A phenylalanine in a loop of the target marks this site, alongside a β-strand and a helix. The target is an invasion associated locus B family protein from Hoeflea, or possibly one domain of it, and the binder is a 63-residue miniprotein.

Target sequence: MLDGALPVAVVTLCMITSTSVSAQTDGQKGPRAQTAATLPAWIVSCSNANSLGAFQCAMEQTLFVSASGQRLLSMKLVRNPSDRDQIVATLSLPHGILLDVGVTFWVDDGPKSVATISHADGSGSYATFPLDQKLSDALRKGKVFKVSAKSLDGEDFVFELSLEGFSATRDIMMRASS

Starting binder: MDLSAREILDELIKSGVDYAIIRNGKGRLLVYLYIDSDSDTYTLNLFPVDDDFDFIDDFRRRR

Structure prediction before any mutation:
């Protein structure tokens, strides 16, 4: 008997073709893998749609404004092409924040760190930072990743990203990037 | 079996399908492929799924 670890993708292919995804709300526009209440928090995507045309993988979570569907915040992690043992994270933040104070981040009740906001475009402002060992361990074991930015009025905006599935998804992203 | 993203992409293209469930290490992945022929780009999405995941059964529950 053939090793069940080899993908018998042909068998599962037929099952997938019956996947006219339907949200019972008619307003669904989500991925086909959606379940009613248990969307994956972290998604691995591999694409050649980058400036170098190379096929690269990333893991990402995005928060949306429920009323408009507009992207509110995202966290994207990639394997650093210049140091293949390092993961680099990029936060995409909404416009209307103070840039010079940077962005503060932490896991659960852990220690806070600050990242510089390096640039902005039509979609938002961006901060990039590497995952050191301590942060990597916290992200793999923690429950919530928190991001704080200051509004123009000087008040804190705090965003929360679920770390559910982070450790498993990170491993998938790193293997896929091999 | 630990396939790289390139190997998964090649297998999906060879098989002529947009998505599959594959075994990766000790777990299973739902993978699917989007091709934008205008820009000649490929996007492969990978999701871990539980051992009891059944795509057809999950679809029925959402109706």
């Amino acid at each position: 008997m053939l090793d069940g670890a080899l993908p018998v993708a042909v068998v599962t292919l037929c099952m997938i073709t019956s996947t006219s995804v339907s949200a019972q709300t008619d307003g669904q526009k989500g991925p086909r893998a959606q379940t009613a209440a248990t969307l994956p928090a972290w998604i691995v995507s591999c694409s050649n749609a980058n400036s170098l045309g190379a096929f690269q993988c990333a893991m990402e979570q995005t928060l949306f404004v429920s009323a408009s569907g507009q992207r509110l915040l995202s966290m994207k992690l990639v394997r650093n092409p210049s140091d293949r043992d390092q993961i680099v994270a990029t936060l995409s933040l909404p416009h209307g924040i103070l840039l010079d104070v940077g962005v503060t981040f932490w896991v659960d009740d852990g220690p806070k760190s600050v990242a510089t906001i390096s640039h902005a475009d039509g979609s938002g402002s961006y901060a990039t930072f590497p995952l050191d060992q301590k942060l990597s361990d916290a992200l793999r074991k923690g429950k919530v990743f928190k991001v704080s930015a200051k509004s123009l009025d000087g008040e804190d905006f705090v965003f929360e990203l679920s770390l559910e599935g982070f450790s498993a998804t990170r491993d998938i992203m790193m293997r896929a990037s091999s | 079996m630990d396939l790289s993203a390139r190997e998964i992409l090649d297998e999906l293209i060879k098989s002529g399908v947009d998505y599959a469930i594959i075994r990766n290490g000790k777990g299973r992945l739902l993978v699917y492929l989007y091709i934008d022929s205008d820009s000649d780009t490929y996007t492969l999405n990978l999701f871990p799924v539980d051992d009891d995941f059944d795509f057809i059964d999950d679809f029925r529950r959402r109706r």

Every structure and binding outcome here comes from computation, and nothing has been measured.

The binder's third strand pairs with the target through backbone hydrogen bonds, from binder Tyr42, Leu44 and Leu46 to target Asn48, Cys46 and Val44, respectively. Binder Ala5 and Leu9 rest on that phenylalanine, Phe55, while Leu29, Leu46 and Pro48 meet Ile172 of the target helix. Each variant mutates the binder and is compared with the baseline, the best design so far.

Adding asparagine 24 to leucine, leucine 29 to valine and aspartate 58 to glutamate should make predicted binding tighter. Leu24 lies against target Arg175, which the asparagine only grazed, and Val29 keeps the contact with Ile172. Position 58 makes no lasting contact either way. The pose shifts, bringing binder Leu44 onto target Phe55. Extra nonpolar contact may explain the gain, though no single mutation can be credited. This variant becomes the baseline.

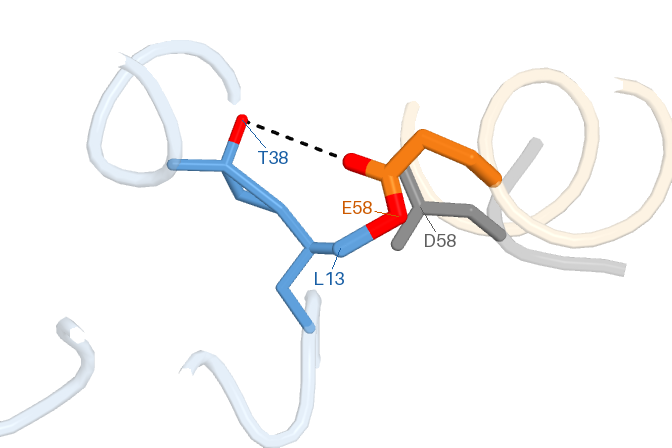
Aspartate 58 to glutamate near target Leu13 and Thr38, with the old side chain gray, the new one orange and target residues blue. These views use one predicted model apiece and draw its polar contacts as dashes; the description keeps to bonds found in a majority of the models.

With arginine 6 to glutamine, aspartate 40 to glycine and aspartate 50 to proline, the binder is predicted to bind much as before. Gln6 touches target Phe55 as the arginine did, and position 50 stays off the interface. Gly40 gives up a hydrogen bond to target Asn48, and two to Ser47 also go, but binder Thr41 gains contact with Asn48. The baseline stands.

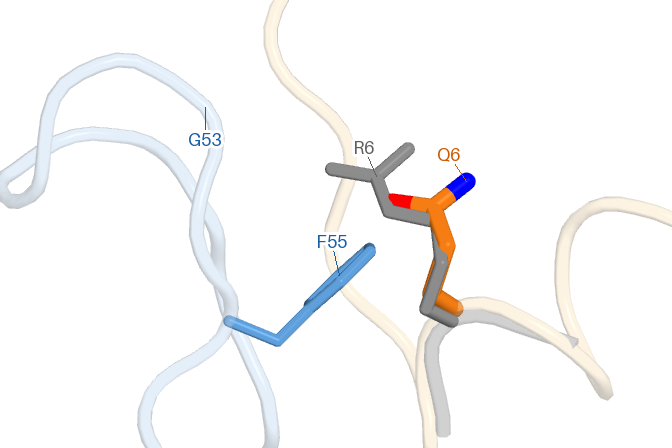
Arginine 6 to glutamine, with target Gly53 and Phe55.

Leucine 46 to valine is expected to weaken binding. The backbone pairing survives, as do the contacts with target Val44 and Ile172. The shorter side chain perhaps fills the space between them less well, so Leu46 stays.

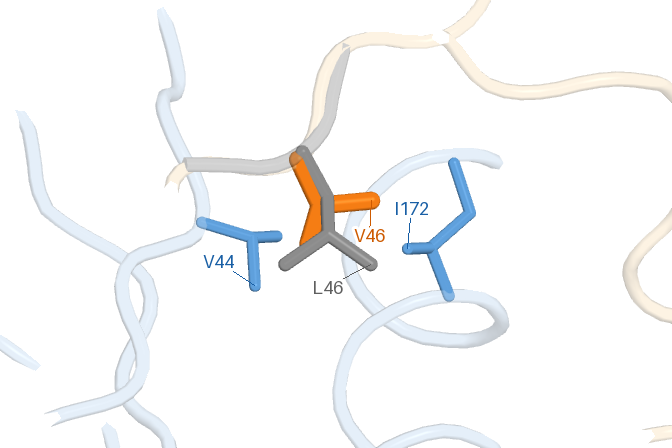
Leucine 46 to valine, with target Val44 and Ile172.

Next come alanine 5 to phenylalanine, leucine 9 to threonine and threonine 43 to methionine, and predicted binding is greatly diminished. No reliable pose emerges. Ala5 sat against target Cys46, Phe55 and Ala176, where a ring may not fit. Thr9 offers less nonpolar surface, and Met43 lacks the hydroxyl suited to bonding with target Ser47. Any of these could contribute, and all are discarded.

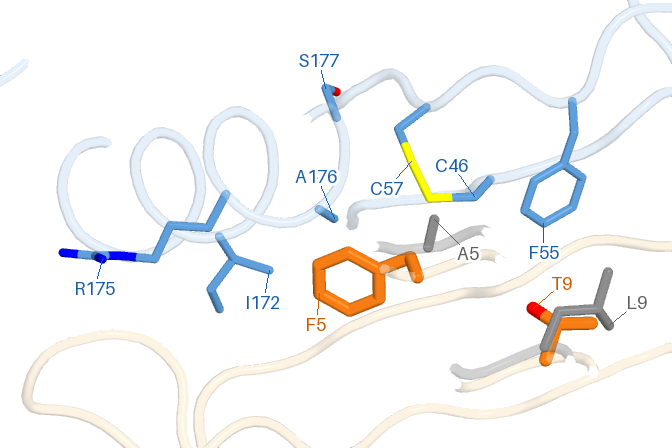
Alanine 5 to phenylalanine and leucine 9 to threonine, with target Cys46, Phe55 and Ala176.

My prediction is that leucine 46 to isoleucine leaves binding about unchanged. The isomer keeps the backbone pairing and still reaches target Val44 and Ile172, although binder Leu44 slips off target Phe55. The baseline keeps its leucine.

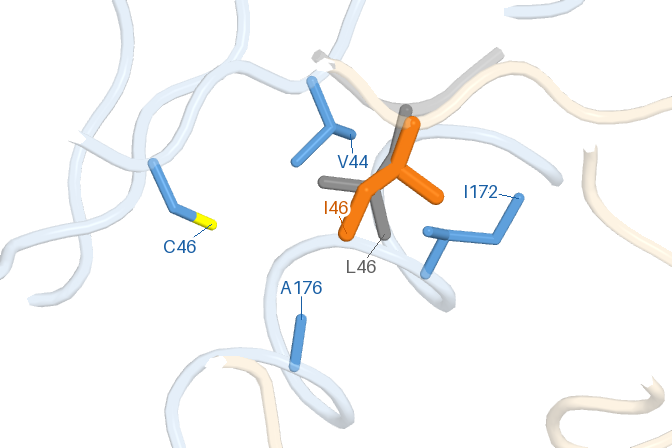
Leucine 46 to isoleucine, with target Val44, Cys46, Ile172 and Ala176.

Introducing leucine 44 to phenylalanine, arginine 61 to methionine and arginine 63 to glutamine should make computed binding far weaker. The model finds no convincing pose. Neither tail arginine held the target steadily, whereas Leu44 paired with target Cys46 and touched Phe55. Crowding there is plausible, but the lost charges could also matter. None is kept.

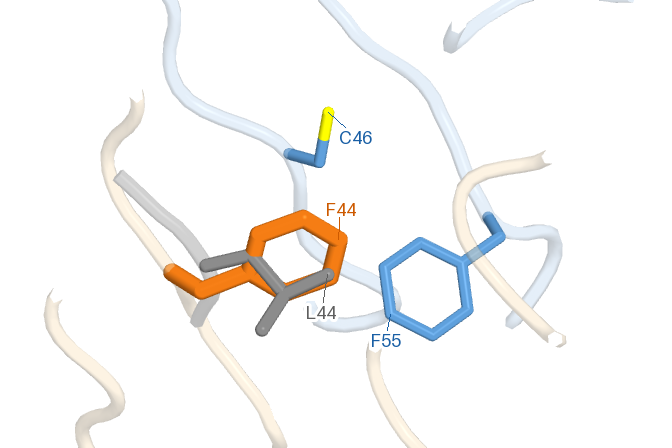
Leucine 44 to phenylalanine, with target Cys46 and Phe55.

With glycine 27 to asparagine, the binder is predicted to bind more avidly. The glycine, in the second strand, made no lasting contact, while Asn27 settles against target Ile172. Adding a side chain probably extends the binder's cover of the target helix. This becomes the baseline.

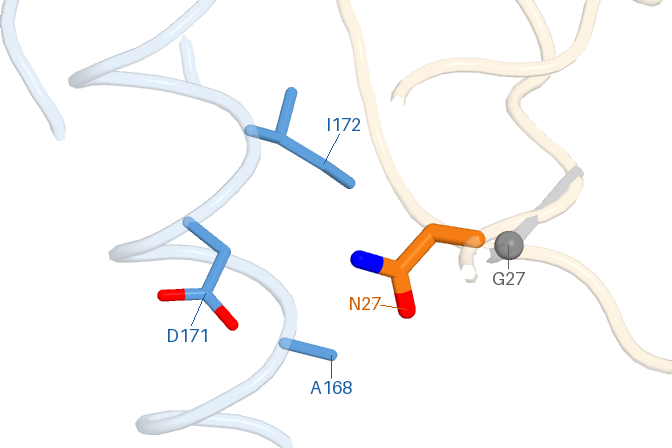
Glycine 27 to asparagine, with target Ala168, Asp171 and Ile172.

Together, isoleucine 21 to threonine, leucine 46 to isoleucine and aspartate 50 to proline are expected to weaken binding. Positions 21 and 50 stay off the interface, and Ile46 keeps leucine's partners. The contacts do not explain the decline, and the baseline holds.

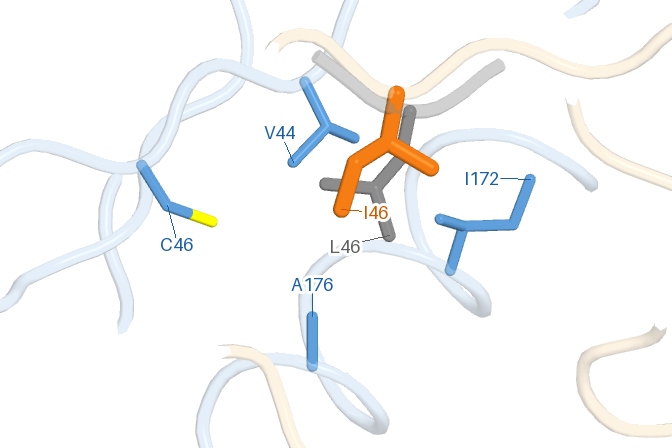
Leucine 46 to isoleucine beside target Val44 and Ile172.

Here aspartate 40 to glycine, leucine 44 to methionine and leucine 46 to phenylalanine are examined. Modelled binding falls sharply. Gly40 loses the hydrogen bond to target Asn48, while Met44 keeps leucine's contacts. Phe46 additionally reaches target Cys46, but binder Pro48 leaves Ala168. The ring may push the binder off the helix, though the mutations are not separated. The variant is dropped.

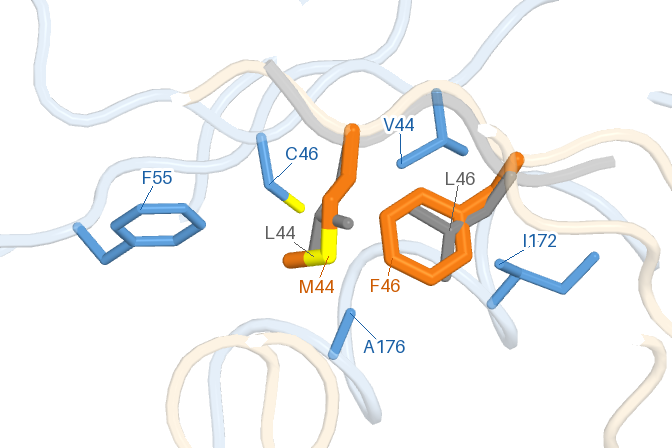
Leucine 46 to phenylalanine and leucine 44 to methionine, with target Val44, Cys46, Phe55 and Ile172.

I expect threonine 43 to serine, leucine 46 to isoleucine and isoleucine 56 to leucine to weaken binding greatly. Thr43 pressed against target Ser47 and hydrogen-bonded to it, whereas Ser43 only brushes the strand, so threonine's methyl may help seat the hydroxyl. Ile46 keeps its partners, position 56 has none, and binder Pro48 again leaves target Ala168. These mutations are set aside.

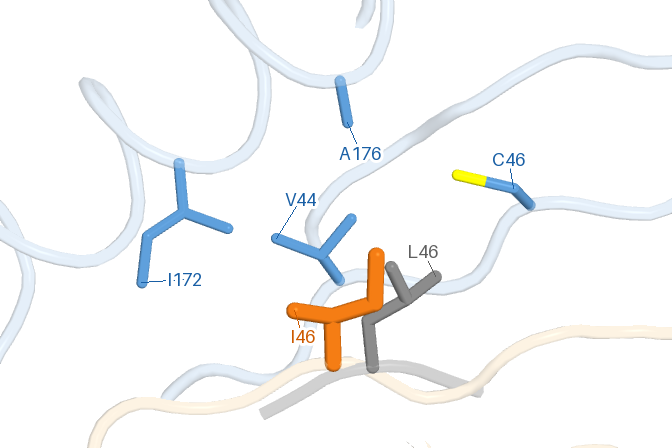
Leucine 46 to isoleucine, with target Val44, Cys46 and Ile172.

Adding aspartate 18 to glutamate, threonine 41 to aspartate and phenylalanine 59 to tyrosine should make predicted binding weaker. Asp41 touches target Asn48 as well as Ala49, but binder Asp40 loses its hydrogen bond to Asn48, perhaps because neighboring acids repel. Tyr59 gives up contact with target Val10, and Glu18 loses a faint one with Pro7. The baseline is unchanged.

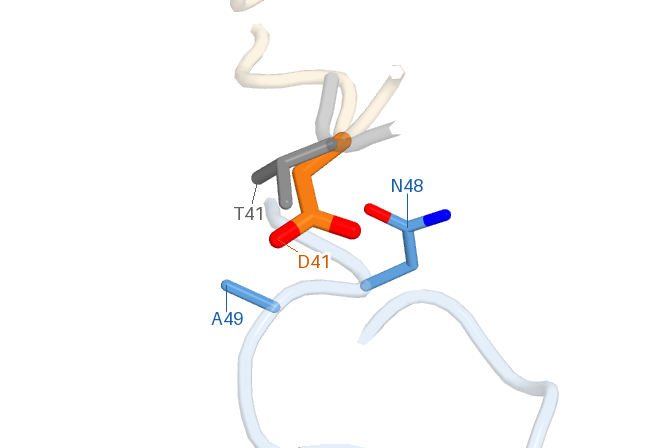
Threonine 41 to aspartate, with target Asn48 and Ala49.

With leucine 46 to isoleucine alone, the binder is predicted to bind less avidly than the present baseline. Ile46 keeps the same partners, but binder Pro48 leaves target Ala168 and binder Asp2 loses packing against Arg175. This swap was neutral before Asn27 arrived, so its cost seems to depend on context, and it may account for part of the earlier combined losses. Leu46 remains.

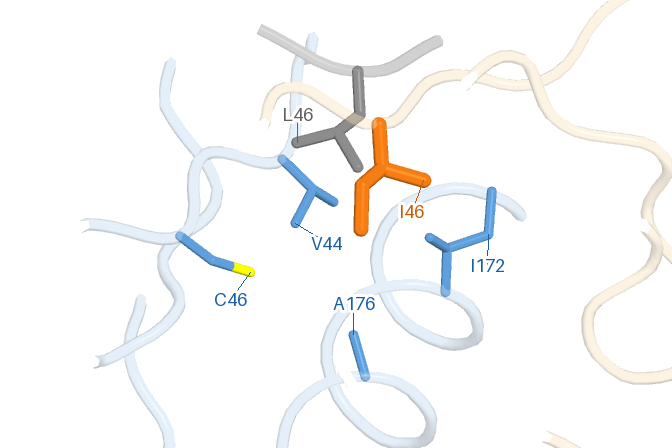
Leucine 46 to isoleucine among target Val44, Cys46, Ile172 and Ala176.

Alanine 5 to threonine is expected to weaken binding severely. Thr5 still touches target Cys46 and hydrogen-bonds to the Ala176 backbone, but loses alanine's packing against Phe55 and Ala176, along with the backbone-to-backbone bond. Binder Asp2 and Asp40 lose contacts too. The niche appears too tight for a branched, polar side chain, and Ala5 stays.

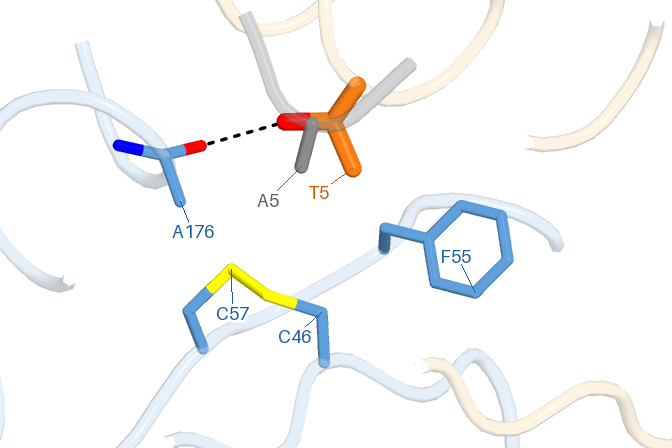
Alanine 5 to threonine, with target Cys46, Phe55, Cys57 and Ala176.

Here aspartate 18 to serine is examined, and predicted binding is essentially unaffected. This loop position trades a glancing contact with target Pro7 for one with Leu2, and binder Leu44 leaves target Phe55. Position 18 seems peripheral, and the mutation is not adopted.

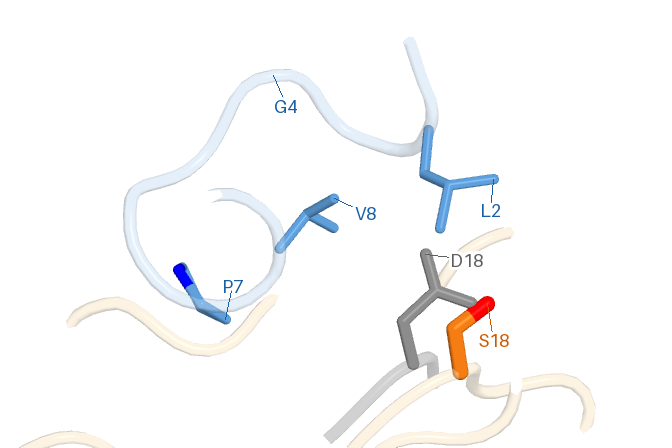
Aspartate 18 to serine, with target Leu2 and Pro7.

My prediction is that serine 15 to arginine, alanine 20 to methionine and asparagine 45 to glutamate strengthen binding. Asn45 hydrogen-bonded to target Ser45, while the longer, negatively charged Glu45 forms a salt bridge with Arg32 and lies against Ile43. The binder's own Phe55 also gains contact with target Pro31. Positions 15 and 20 stay off the interface, making Glu45 the likeliest contributor, though it is not tested alone. All three enter the baseline.

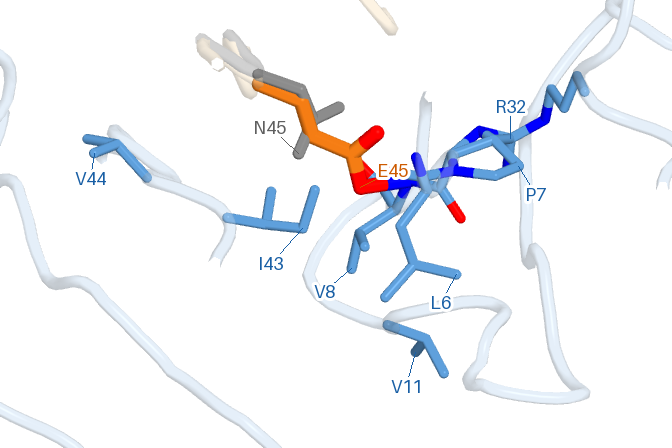
Asparagine 45 to glutamate, with target Arg32, Ile43 and Val44.

Combining aspartate 2 to glycine, tyrosine 34 to glutamate and tyrosine 42 to leucine should make modelled binding weaker. Gly2 gives up a salt bridge with target Arg175. Leu42 preserves the backbone hydrogen bonds, and position 34 makes no lasting contact. The bridge from binder Glu45 to target Arg32 also breaks, as does the contact with Pro31. Losing both charge pairs plausibly explains the result, and the baseline stays.

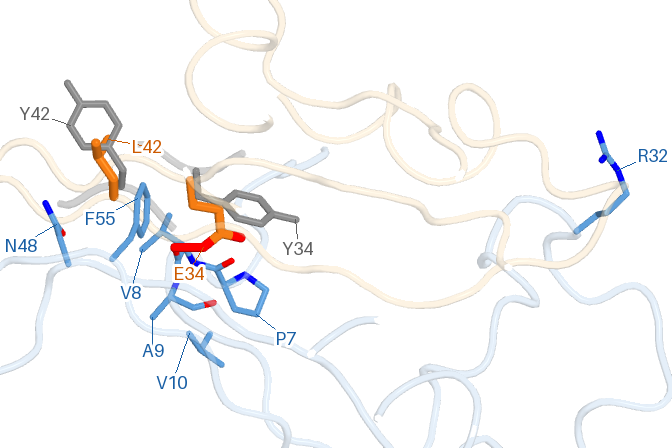
Tyrosine 42 to leucine and tyrosine 34 to glutamate, with target Arg32, Asn48 and Phe55.

The best design carries Arg15, Met20, Leu24, Asn27, Val29, Glu45 and Glu58. It is predicted to bind far better than the starting design, with a confidently modelled interface.

Final binder: MDLSAREILDELIKRGVDYMIIRLGKNRVLVYLYIDSDSDTYTLELFPVDDDFDFIDEFRRRR

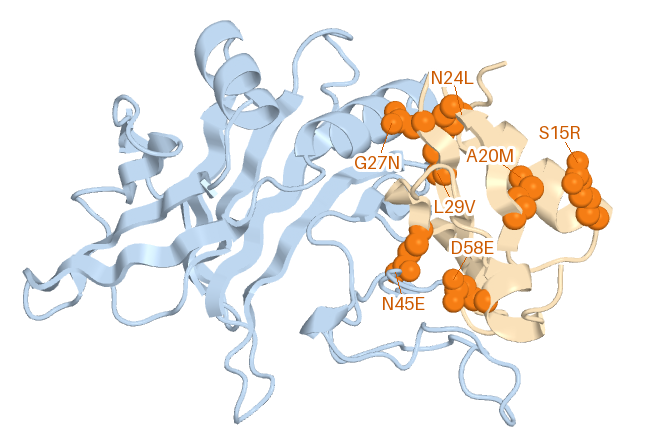
The whole final complex, with the target pale blue, the binder pale orange and side chains that differ from the start as orange spheres.

Against this target, the predictions favor a binder strand paired with target Val44, Cys46 and Asn48, with leucine at binder position 46 and, less certainly, leucine at 44 and threonine at 43. They favor a small alanine at position 5, tucked against target Cys46, Phe55 and Ala176, with nonpolar Leu9 nearby. Binder Asn27, Val29 and Pro48 cover target Ile172, and acidic side chains at binder positions 2 and 45 appear to suit target Arg175 and Arg32.

The clearest mutations to avoid are threonine at position 5 and valine or, in the later baseline, isoleucine at 46. Phenylalanine at 5, 44 or 46 also accompanies large predicted losses, though always alongside other mutations.